Reading an antibody interface on a DUF3039 domain

The surface this antibody Fv covers on its target, a DUF3039 domain-containing protein from Actinomycetes, is mostly loop, with a little strand and helix. It is rich in acidic side chains, interspersed with hydrophobic spots and a few positive charges.

Target sequence: MEHELRAEYADGSSPDDIDPAVKTWHVVREGDGLTGMCGHELDPGAAVRSVDLWGTGKVPICHSCGALYLRESP

Starting antibody: VH: EVQLVQSGAEVKKPGESLKISCKGSGYTFIAYWLGWVRQMPGKGLEWMGIIDPYQGITRYSPSFQGQVTISADKSITTAYLQWSSLKASDTAMYYCARVYSNYALNYWGQGTLVTVSS VL: DIVMTQTPLSSPVTLGQPASISCRSSQSLLDKDGVNHLSWLQQRPGQPPRLLIYDATLRASGVPDRFSGSGAGTDFTLKISRVEAEDVGVYYCMQTLQLPGTFGGGTKVEIK

Modelled complex:
């Protein structure tokens, strides 16, 4: 099962803005489209990043997604 | 499987219009931006622009701004590249590609050869 | 625009030997989160480009582990540990830290 990070934007930001403010990165399963593992619905066009950033401390992550992702990770 | 299938080769004369297509399948089309890349004969790659297929928002390279139009029809999971008046210098291979992490291009169409000659 | 410079222009390699391709950018490709926005693409003769490496070091899906990316900031390297006949083609680096994205001039890998 492949995973990716998808952006939840801060209030007043959108995926089409120049340099939009990201509130939280969610883990999304391949095939789940725009729904985080925690059930959060993401905006169409939300930025994607490698799941390898999860747990690095470099980006703000959804802790619920993180817990669920750890359970699915080998 | 993710696929981007482009329309067939075109042979055109200068001044004619053209619209080529890129149909995405095997993934949620509106979840990813889509880009166009030009490769002139015997040359390298040139980034032309990208589109958010949900909102239709485009971002062009300055070199291509006003020269082409990028659009999408999300109801048929298809993106387009079009010219209102072709020039001989538009002769090239044109690729569509799916935008991924940090605007990397992770899946590519097979290309559409456009030949513009008298 | 960020200028990308690849060396060498041509890399003739004996089958089974390593190859190394260099890419330099006119400014750092490192973002505020510590990620380098550098990709490597392979274009086999008569085929579309294929993503090999993204974020400087991460292999794309289905890419063999003989391909590896390294580097940071302005200096990046693609290595092929053991060149196979199917690796013949042109390799491009691409930056996407700033739009428009820009490509290196390409490096032709060929069997000598």
């Amino acid at each position: 099962m492949e995973h990716e990070l998808r952006a939840e934007y801060a209030d007043g930001s959108s995926p089409d803005d120049i340099d939009p403010a990201v509130k939280t990165w969610h883990v999304v399963r391949e095939g789940d489209g725009l729904t985080g593992m925690c059930g959060h619905e993401l905006d169409p066009g939300a930025a994607v990043r490698s799941v390898d950033l999860w747990g690095t401390g470099k980006v703000p992550i959804c802790h619920s997604c993180g817990a669920l992702y750890l359970r699915e990770s080998p | 499987e993710v696929q981007l299938v482009q329309s067939g080769a075109e042979v055109k004369k200068p001044g004619e219009s053209l619209k080529i297509s890129c149909k995405g399948s095997g993934y949620t089309f509106i979840a990813y931006w889509l880009g166009w890349v030009r490769q002139m004969p015997g040359k390298g790659l040139e980034w032309m622009g990208i589109i958010d297929p949900y909102q239709g928002i485009t971002r062009y390279s300055p070199s291509f701004q006003g020269q082409v139009t990028i659009s999408a029809d999300k109801s048929i999971t298809t993106a387009y590249l079009q010219w209102s008046s072709l020039k001989a210098s538009d002769t090239a291979m044109y690729y569509c590609a799916r935008v991924y992490s940090n605007y990397a291009l992770n899946y590519w169409g097979q290309g559409t050869l456009v030949t513009v000659s008298s | 625009d960020i200028v990308m410079t690849q060396t060498p222009l041509s890399s003739p390699v004996t089958l089974g030997q390593p190859a190394s391709i260099s890419c330099r950018s006119s400014q750092s490709l490192l973002d505020k989160d510590g990620v380098n926005h550098l990709s490597w693409l392979q274009q086999r003769p008569g085929q579309p480009p294929r993503l090999l490496i993204y974020d400087a070091t991460l292999r794309a899906s289905g890419v063999p582990d003989r391909f590896s990316g390294s580097g940071a900031g302005t200096d990046f390297t693609l290595k092929i540990s053991r060149v196979e006949a199917e690796d013949v083609g042109v390799y491009y680096c691409m930056q996407t830290l700033q739009l428009p994205g820009t490509f290196g001039g390409g490096t032709k890998v060929e069997i000598k």

Every structure and binding outcome here is a computed prediction, and none is a laboratory measurement. Numbering is sequential along each chain. Antibody residues are marked heavy or light, and all others belong to the target. Each design mutates the running best, initially the starting antibody, and is compared with it.

Problem: What does heavy Q55R, in CDR-H2, do to predicted binding?

Solution: Predicted binding is improved, and this becomes the running best. The glutamine only grazes D16, whereas arginine forms a salt bridge with D43. A long, positive side chain appears to suit these acidic loops.

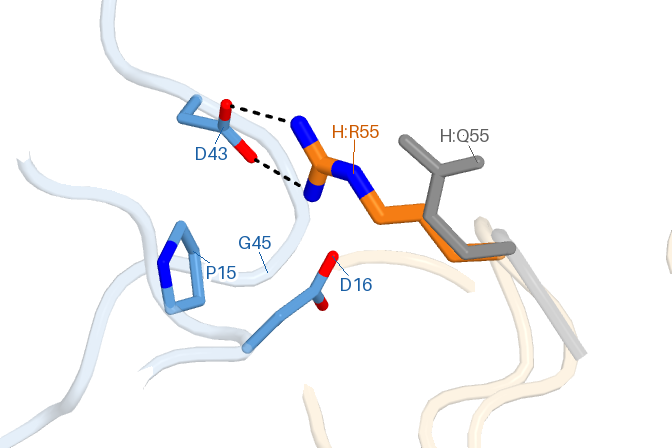
Heavy Q55R with target D16 and D43, showing the old side chain in gray, the new in orange and target residues in blue. Dashes in these pictures mark polar contacts in a single prediction; only those that persist from model to model count as bonds in the text.

Problem: How does heavy I57K in CDR-H2 fare alongside light D33L in CDR-L1?

Solution: The pair is predicted to be deleterious and is dropped. Lysine lies against D16 as isoleucine does, without forming a salt bridge. Leucine keeps contact with V59 and adds L53, but gives up the aspartate's salt bridge to R49. Heavy R59 also loses a hydrogen bond to the D17 backbone. Either mutation could be responsible.

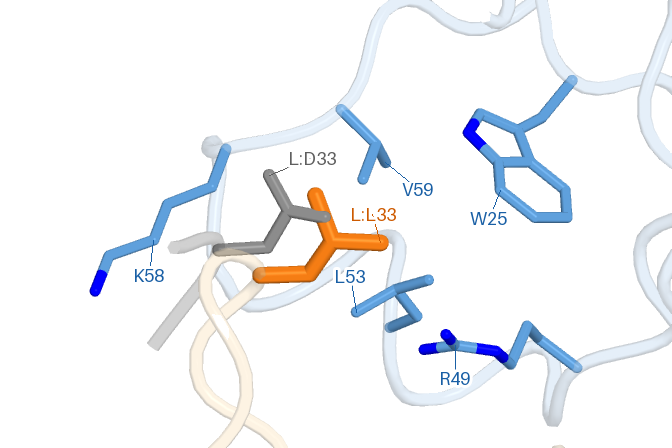
Light D33L with target R49, L53 and V59.

Problem: What follows from heavy W33T in CDR-H1 with light G34E in CDR-L1?

Solution: Predicted binding is reduced, so neither is kept. Threonine loses the tryptophan's slight contact with P15 and G45, and glutamate only skims K58, where glycine makes a backbone hydrogen bond. Heavy R59 also releases the backbone of D16 and D17, so lost hydrogen bonds may account for the decline.

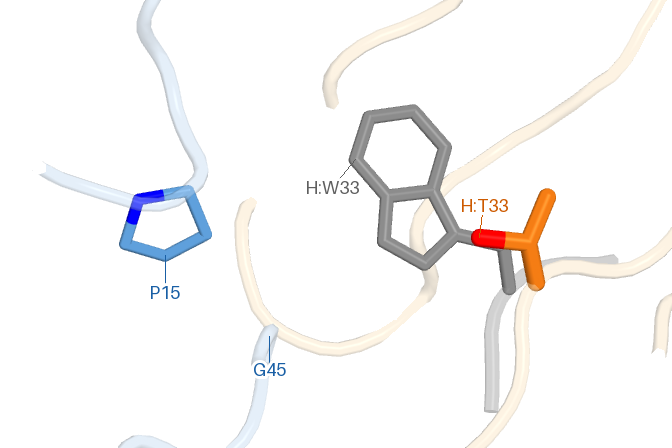
Heavy W33T with target P15 and G45.

Problem: What happens with heavy Y32I in CDR-H1 and light D33F?

Solution: Predicted binding is sharply reduced, and the running best stands. The tyrosine hydrogen-bonds to E4 and the aspartate pairs with R49, roles that hydrophobic side chains cannot fill. This design has no reliably modelled position on the target, so its new contacts are unknown.

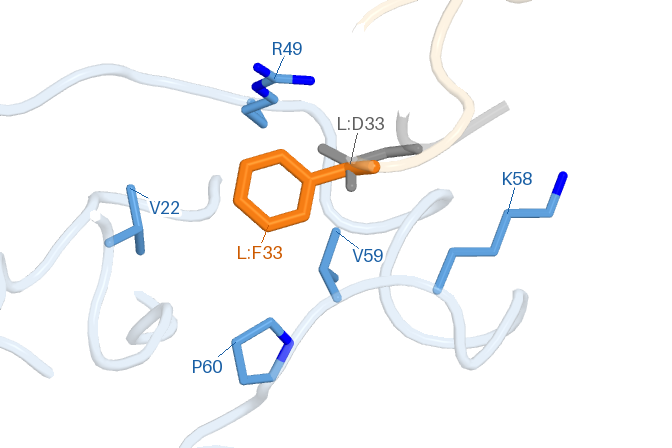
Light D33F with target R49, K58 and V59.

Problem: How do heavy T28I in CDR-H1 and heavy D52N in CDR-H2 fare together?

Solution: They are predicted to be beneficial, and both carry forward. Isoleucine rests on G33, where threonine has no steady contact. Asparagine touches D16 and G45 only faintly, but it removes a negative charge beside D16, plausibly relieving repulsion. Heavy R55 now also lies against D16.

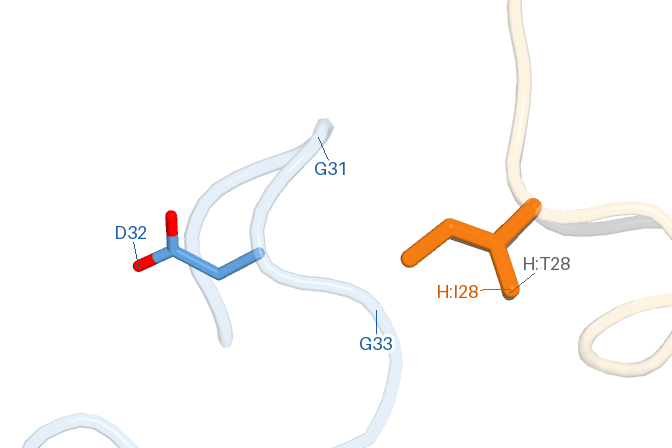
Heavy T28I with target G31, D32 and G33.

Problem: What is the effect of heavy R59S in CDR-H2 plus heavy N102D in CDR-H3?

Solution: The combination is predicted to be strongly deleterious and is discarded. Aspartate turns a hydrogen bond with R49 into a salt bridge, but serine loses the arginine's hydrogen bond to the D16 backbone. That loss may outweigh the new charge pair, though the mutations are not tested apart.

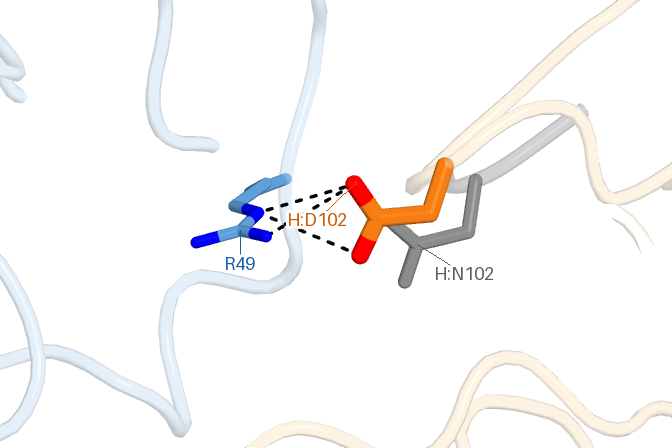
Heavy N102D with target R49.

Problem: What comes of heavy I30A in CDR-H1 with heavy Y100H in CDR-H3?

Solution: Predicted binding is greatly reduced, and neither carries forward. In the running best, the isoleucine covers P44 and the tyrosine covers V48. Smaller or more polar side chains may weaken this hydrophobic contact, but the mutant complex is too uncertain to show it.

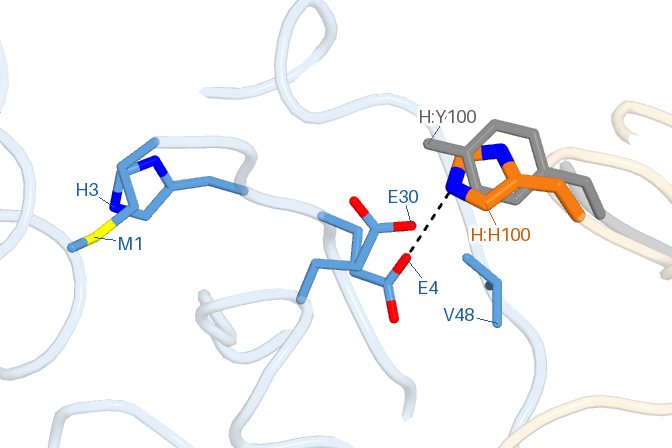
Heavy Y100H with target E4 and V48.

Problem: How does predicted binding respond to heavy Y32K with light D33Q?

Solution: It is essentially unchanged, and the running best stays. Lysine replaces the hydrogen bond to E4 with a salt bridge but sits near the positive R6. Glutamine trades the salt bridge to R49 for a hydrogen bond and adds contact with K58. Gains and costs may cancel.

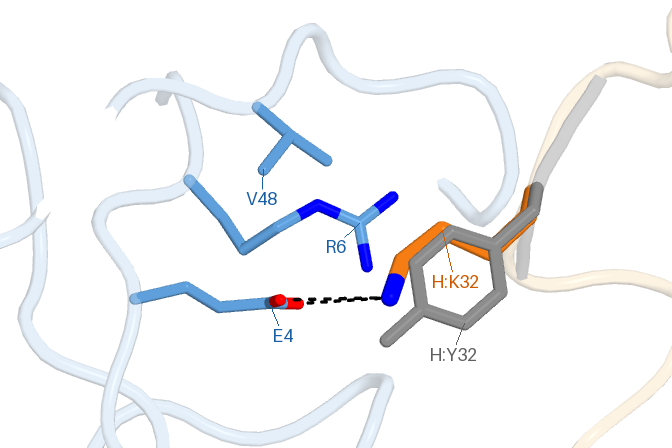
Heavy Y32K with target E4, R6 and V48.

Problem: What does heavy I57K do when paired with heavy Y100R?

Solution: Predicted binding is reduced, and both are set aside. Lysine again simply lies against D16. Arginine keeps contact with V48 and gains a salt bridge to E4, but its neighbours shift: heavy S101 hydrogen-bonds to the backbone of V48 instead of S50, and heavy N102 loses its hydrogen bond to R49. The cost could lie in that rearrangement or in the lysine.

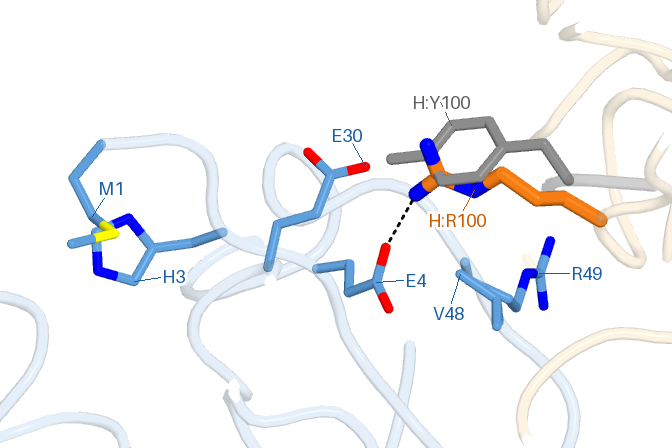
Heavy Y100R with target E4, V48 and R49.

Problem: What happens when heavy I28T alone restores the starting threonine?

Solution: The mutation is predicted to be neutral, and isoleucine stays. Contact with G33 fades at no apparent cost, which suggests that heavy D52N supplies most of the earlier pair's benefit.

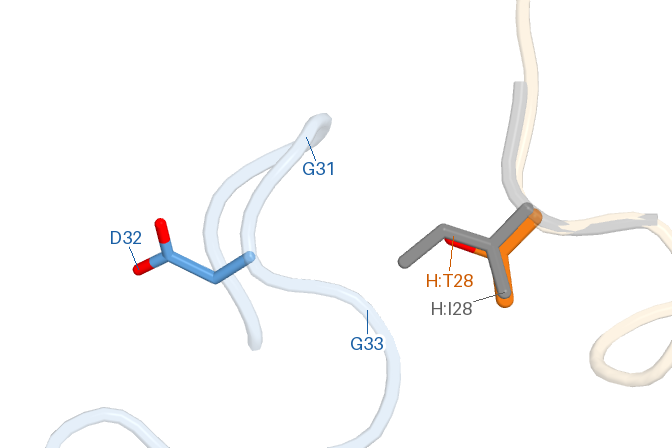
Heavy I28T with target G31, D32 and G33.

Problem: How does light D33W fare with light S61F in CDR-L2?

Solution: Predicted binding is about unchanged, so neither is adopted. Tryptophan spreads over V22, W25, R49, L53, K58 and V59, while phenylalanine just reaches E2 from a position with no steady contact before. The broader coverage may only offset the loss of the aspartate's salt bridge and of hydrogen bonds from heavy S101 to S50 and heavy N102 to R49.

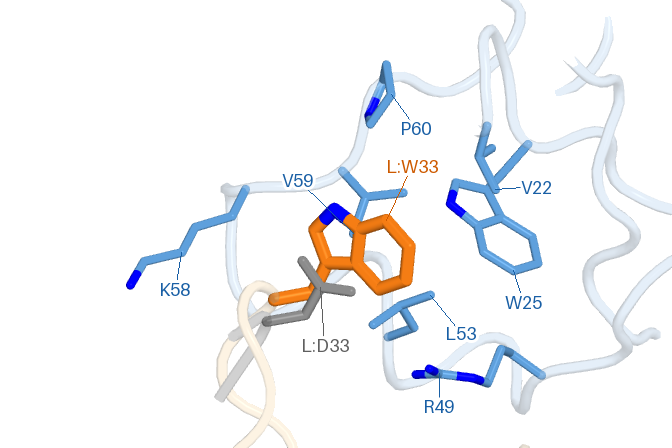
Light D33W with target W25, R49, L53 and V59.

Problem: What results from heavy R55K with the framework mutation light Y54L?

Solution: This design is predicted to be neutral and leaves the running best in place. Arginine here forms salt bridges with both D16 and D43, and lysine keeps the one to D16. Leucine loses only a glancing contact with S50, while heavy I30 and heavy W33 gain contact with G45. Either positive side chain seems acceptable at heavy position 55.

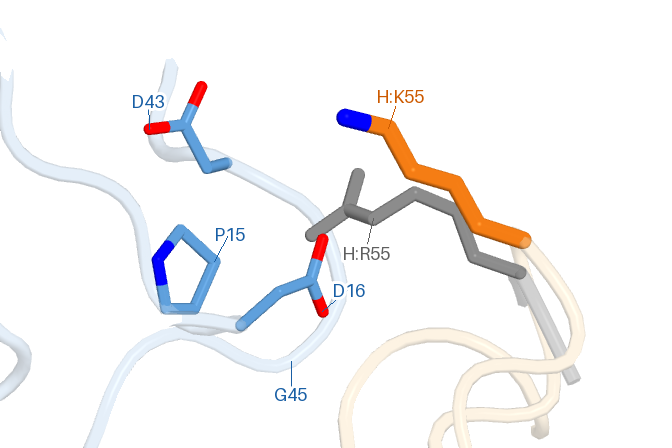
Heavy R55K with target D16 and D43.

Problem: What is the effect of heavy W33T with heavy S101T in CDR-H3?

Solution: The pair is predicted to be deleterious and is not kept. Heavy T101 preserves the serine's contact with R49 and its hydrogen bond to the S50 backbone, whereas heavy T33 loses touch with P15 and G45. Both designs containing heavy W33T decline, hinting that the large ring matters more than its slight contacts suggest.

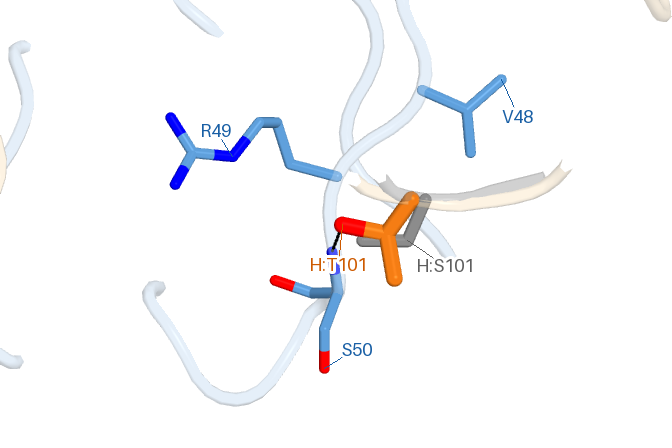
Heavy S101T with target V48, R49 and S50.

Problem: How do heavy N52I and heavy Y100R fare together?

Solution: Predicted binding is strongly reduced, and both are dropped. Isoleucine loses the asparagine's faint contact with D16 and G45, and heavy I57 and heavy R59 also let go of D16. Arginine still lies on V48, this time without a salt bridge to E4. A loosened hold on the D16 loop is a plausible cause, though the arginine may contribute.

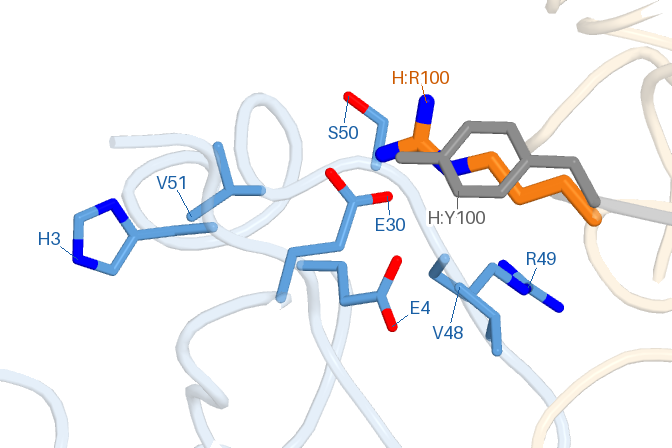
Heavy Y100R with target E4, V48 and S50.

Problem: What follows from heavy I57T with light D33Q?

Solution: Predicted binding is greatly improved, making this the running best. Threonine keeps the isoleucine's contact with D16 and adds a hydrogen bond to it. Glutamine exchanges the R49 salt bridge for a hydrogen bond, makes a backbone hydrogen bond to K58, and rests on K58 and V59. Heavy I30 also gains a backbone hydrogen bond with G45. Since light D33Q also appears in a neutral design, threonine may be the larger contributor, but neither is tested alone.

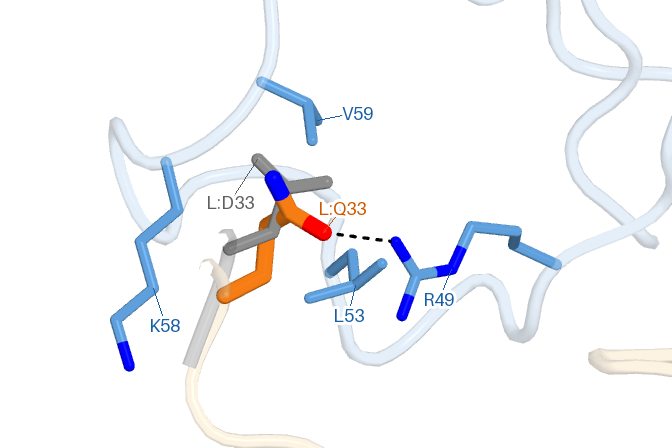
Light D33Q with target R49, K58 and V59.

Problem: What happens with heavy I28V and heavy W33Y?

Solution: They are predicted to be strongly deleterious, and the running best is retained. Valine sits against G33, which isoleucine now only brushes. Tyrosine gains a hydrogen bond to D16 but lacks the one tryptophan now makes to the G45 backbone. Hydrogen bonds from heavy I30 to G45 and heavy N52 to P44 also disappear, suggesting that tryptophan helps organize this patch.

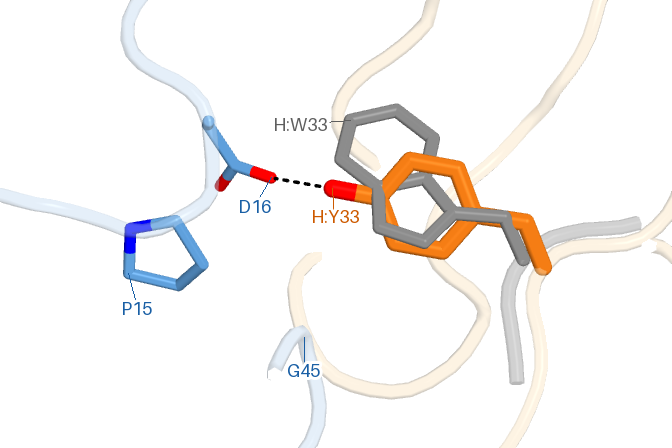
Heavy W33Y with target P15, D16 and G45.

The best design overall carries heavy T28I, heavy D52N, heavy Q55R, heavy I57T and light D33Q. Its predicted binding is greatly improved over the start, and its interface is modelled with confidence.

Final antibody: VH: EVQLVQSGAEVKKPGESLKISCKGSGYIFIAYWLGWVRQMPGKGLEWMGIINPYRGTTRYSPSFQGQVTISADKSITTAYLQWSSLKASDTAMYYCARVYSNYALNYWGQGTLVTVSS VL: DIVMTQTPLSSPVTLGQPASISCRSSQSLLDKQGVNHLSWLQQRPGQPPRLLIYDATLRASGVPDRFSGSGAGTDFTLKISRVEAEDVGVYYCMQTLQLPGTFGGGTKVEIK

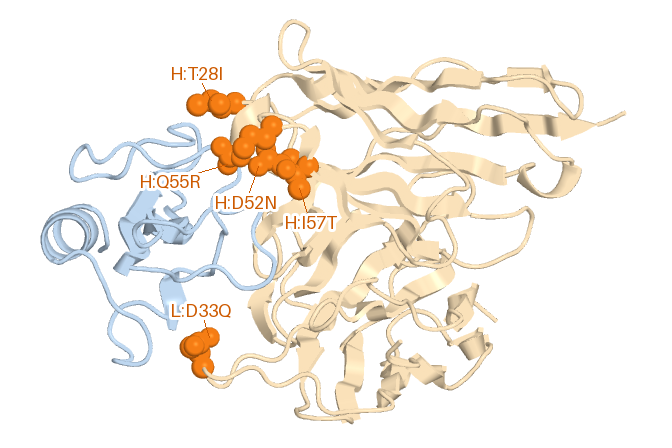
The whole final complex, with the target in pale blue, the antibody in pale orange and side chains that differ from the start as orange spheres.

The predictions favor a binder that surrounds D16 with hydrogen-bond donors and well-placed positive charge: asparagine at heavy 52, arginine or lysine at heavy 55, threonine at heavy 57 and arginine at heavy 59. They also favor bulky hydrophobic or aromatic side chains over P44, G45 and V48, supplied by heavy I30, heavy W33, heavy Y54 and heavy Y100. Heavy Y32 gives E4 a polar partner. Around R49 and S50, the favored partners are polar heavy S101, heavy N102 and light Q33, together with acidic light D31. Heavy position 28 appears to matter little.

Although the evidence comes mostly from paired mutations, the predictions argue against an acidic or hydrophobic residue at heavy 52, lysine at heavy 57, shortening heavy R59, and replacing heavy W33 or heavy Y100. They favor preserving hydrogen bonds to the target's loop backbones over trading them for an extra salt bridge or broader hydrophobic contact.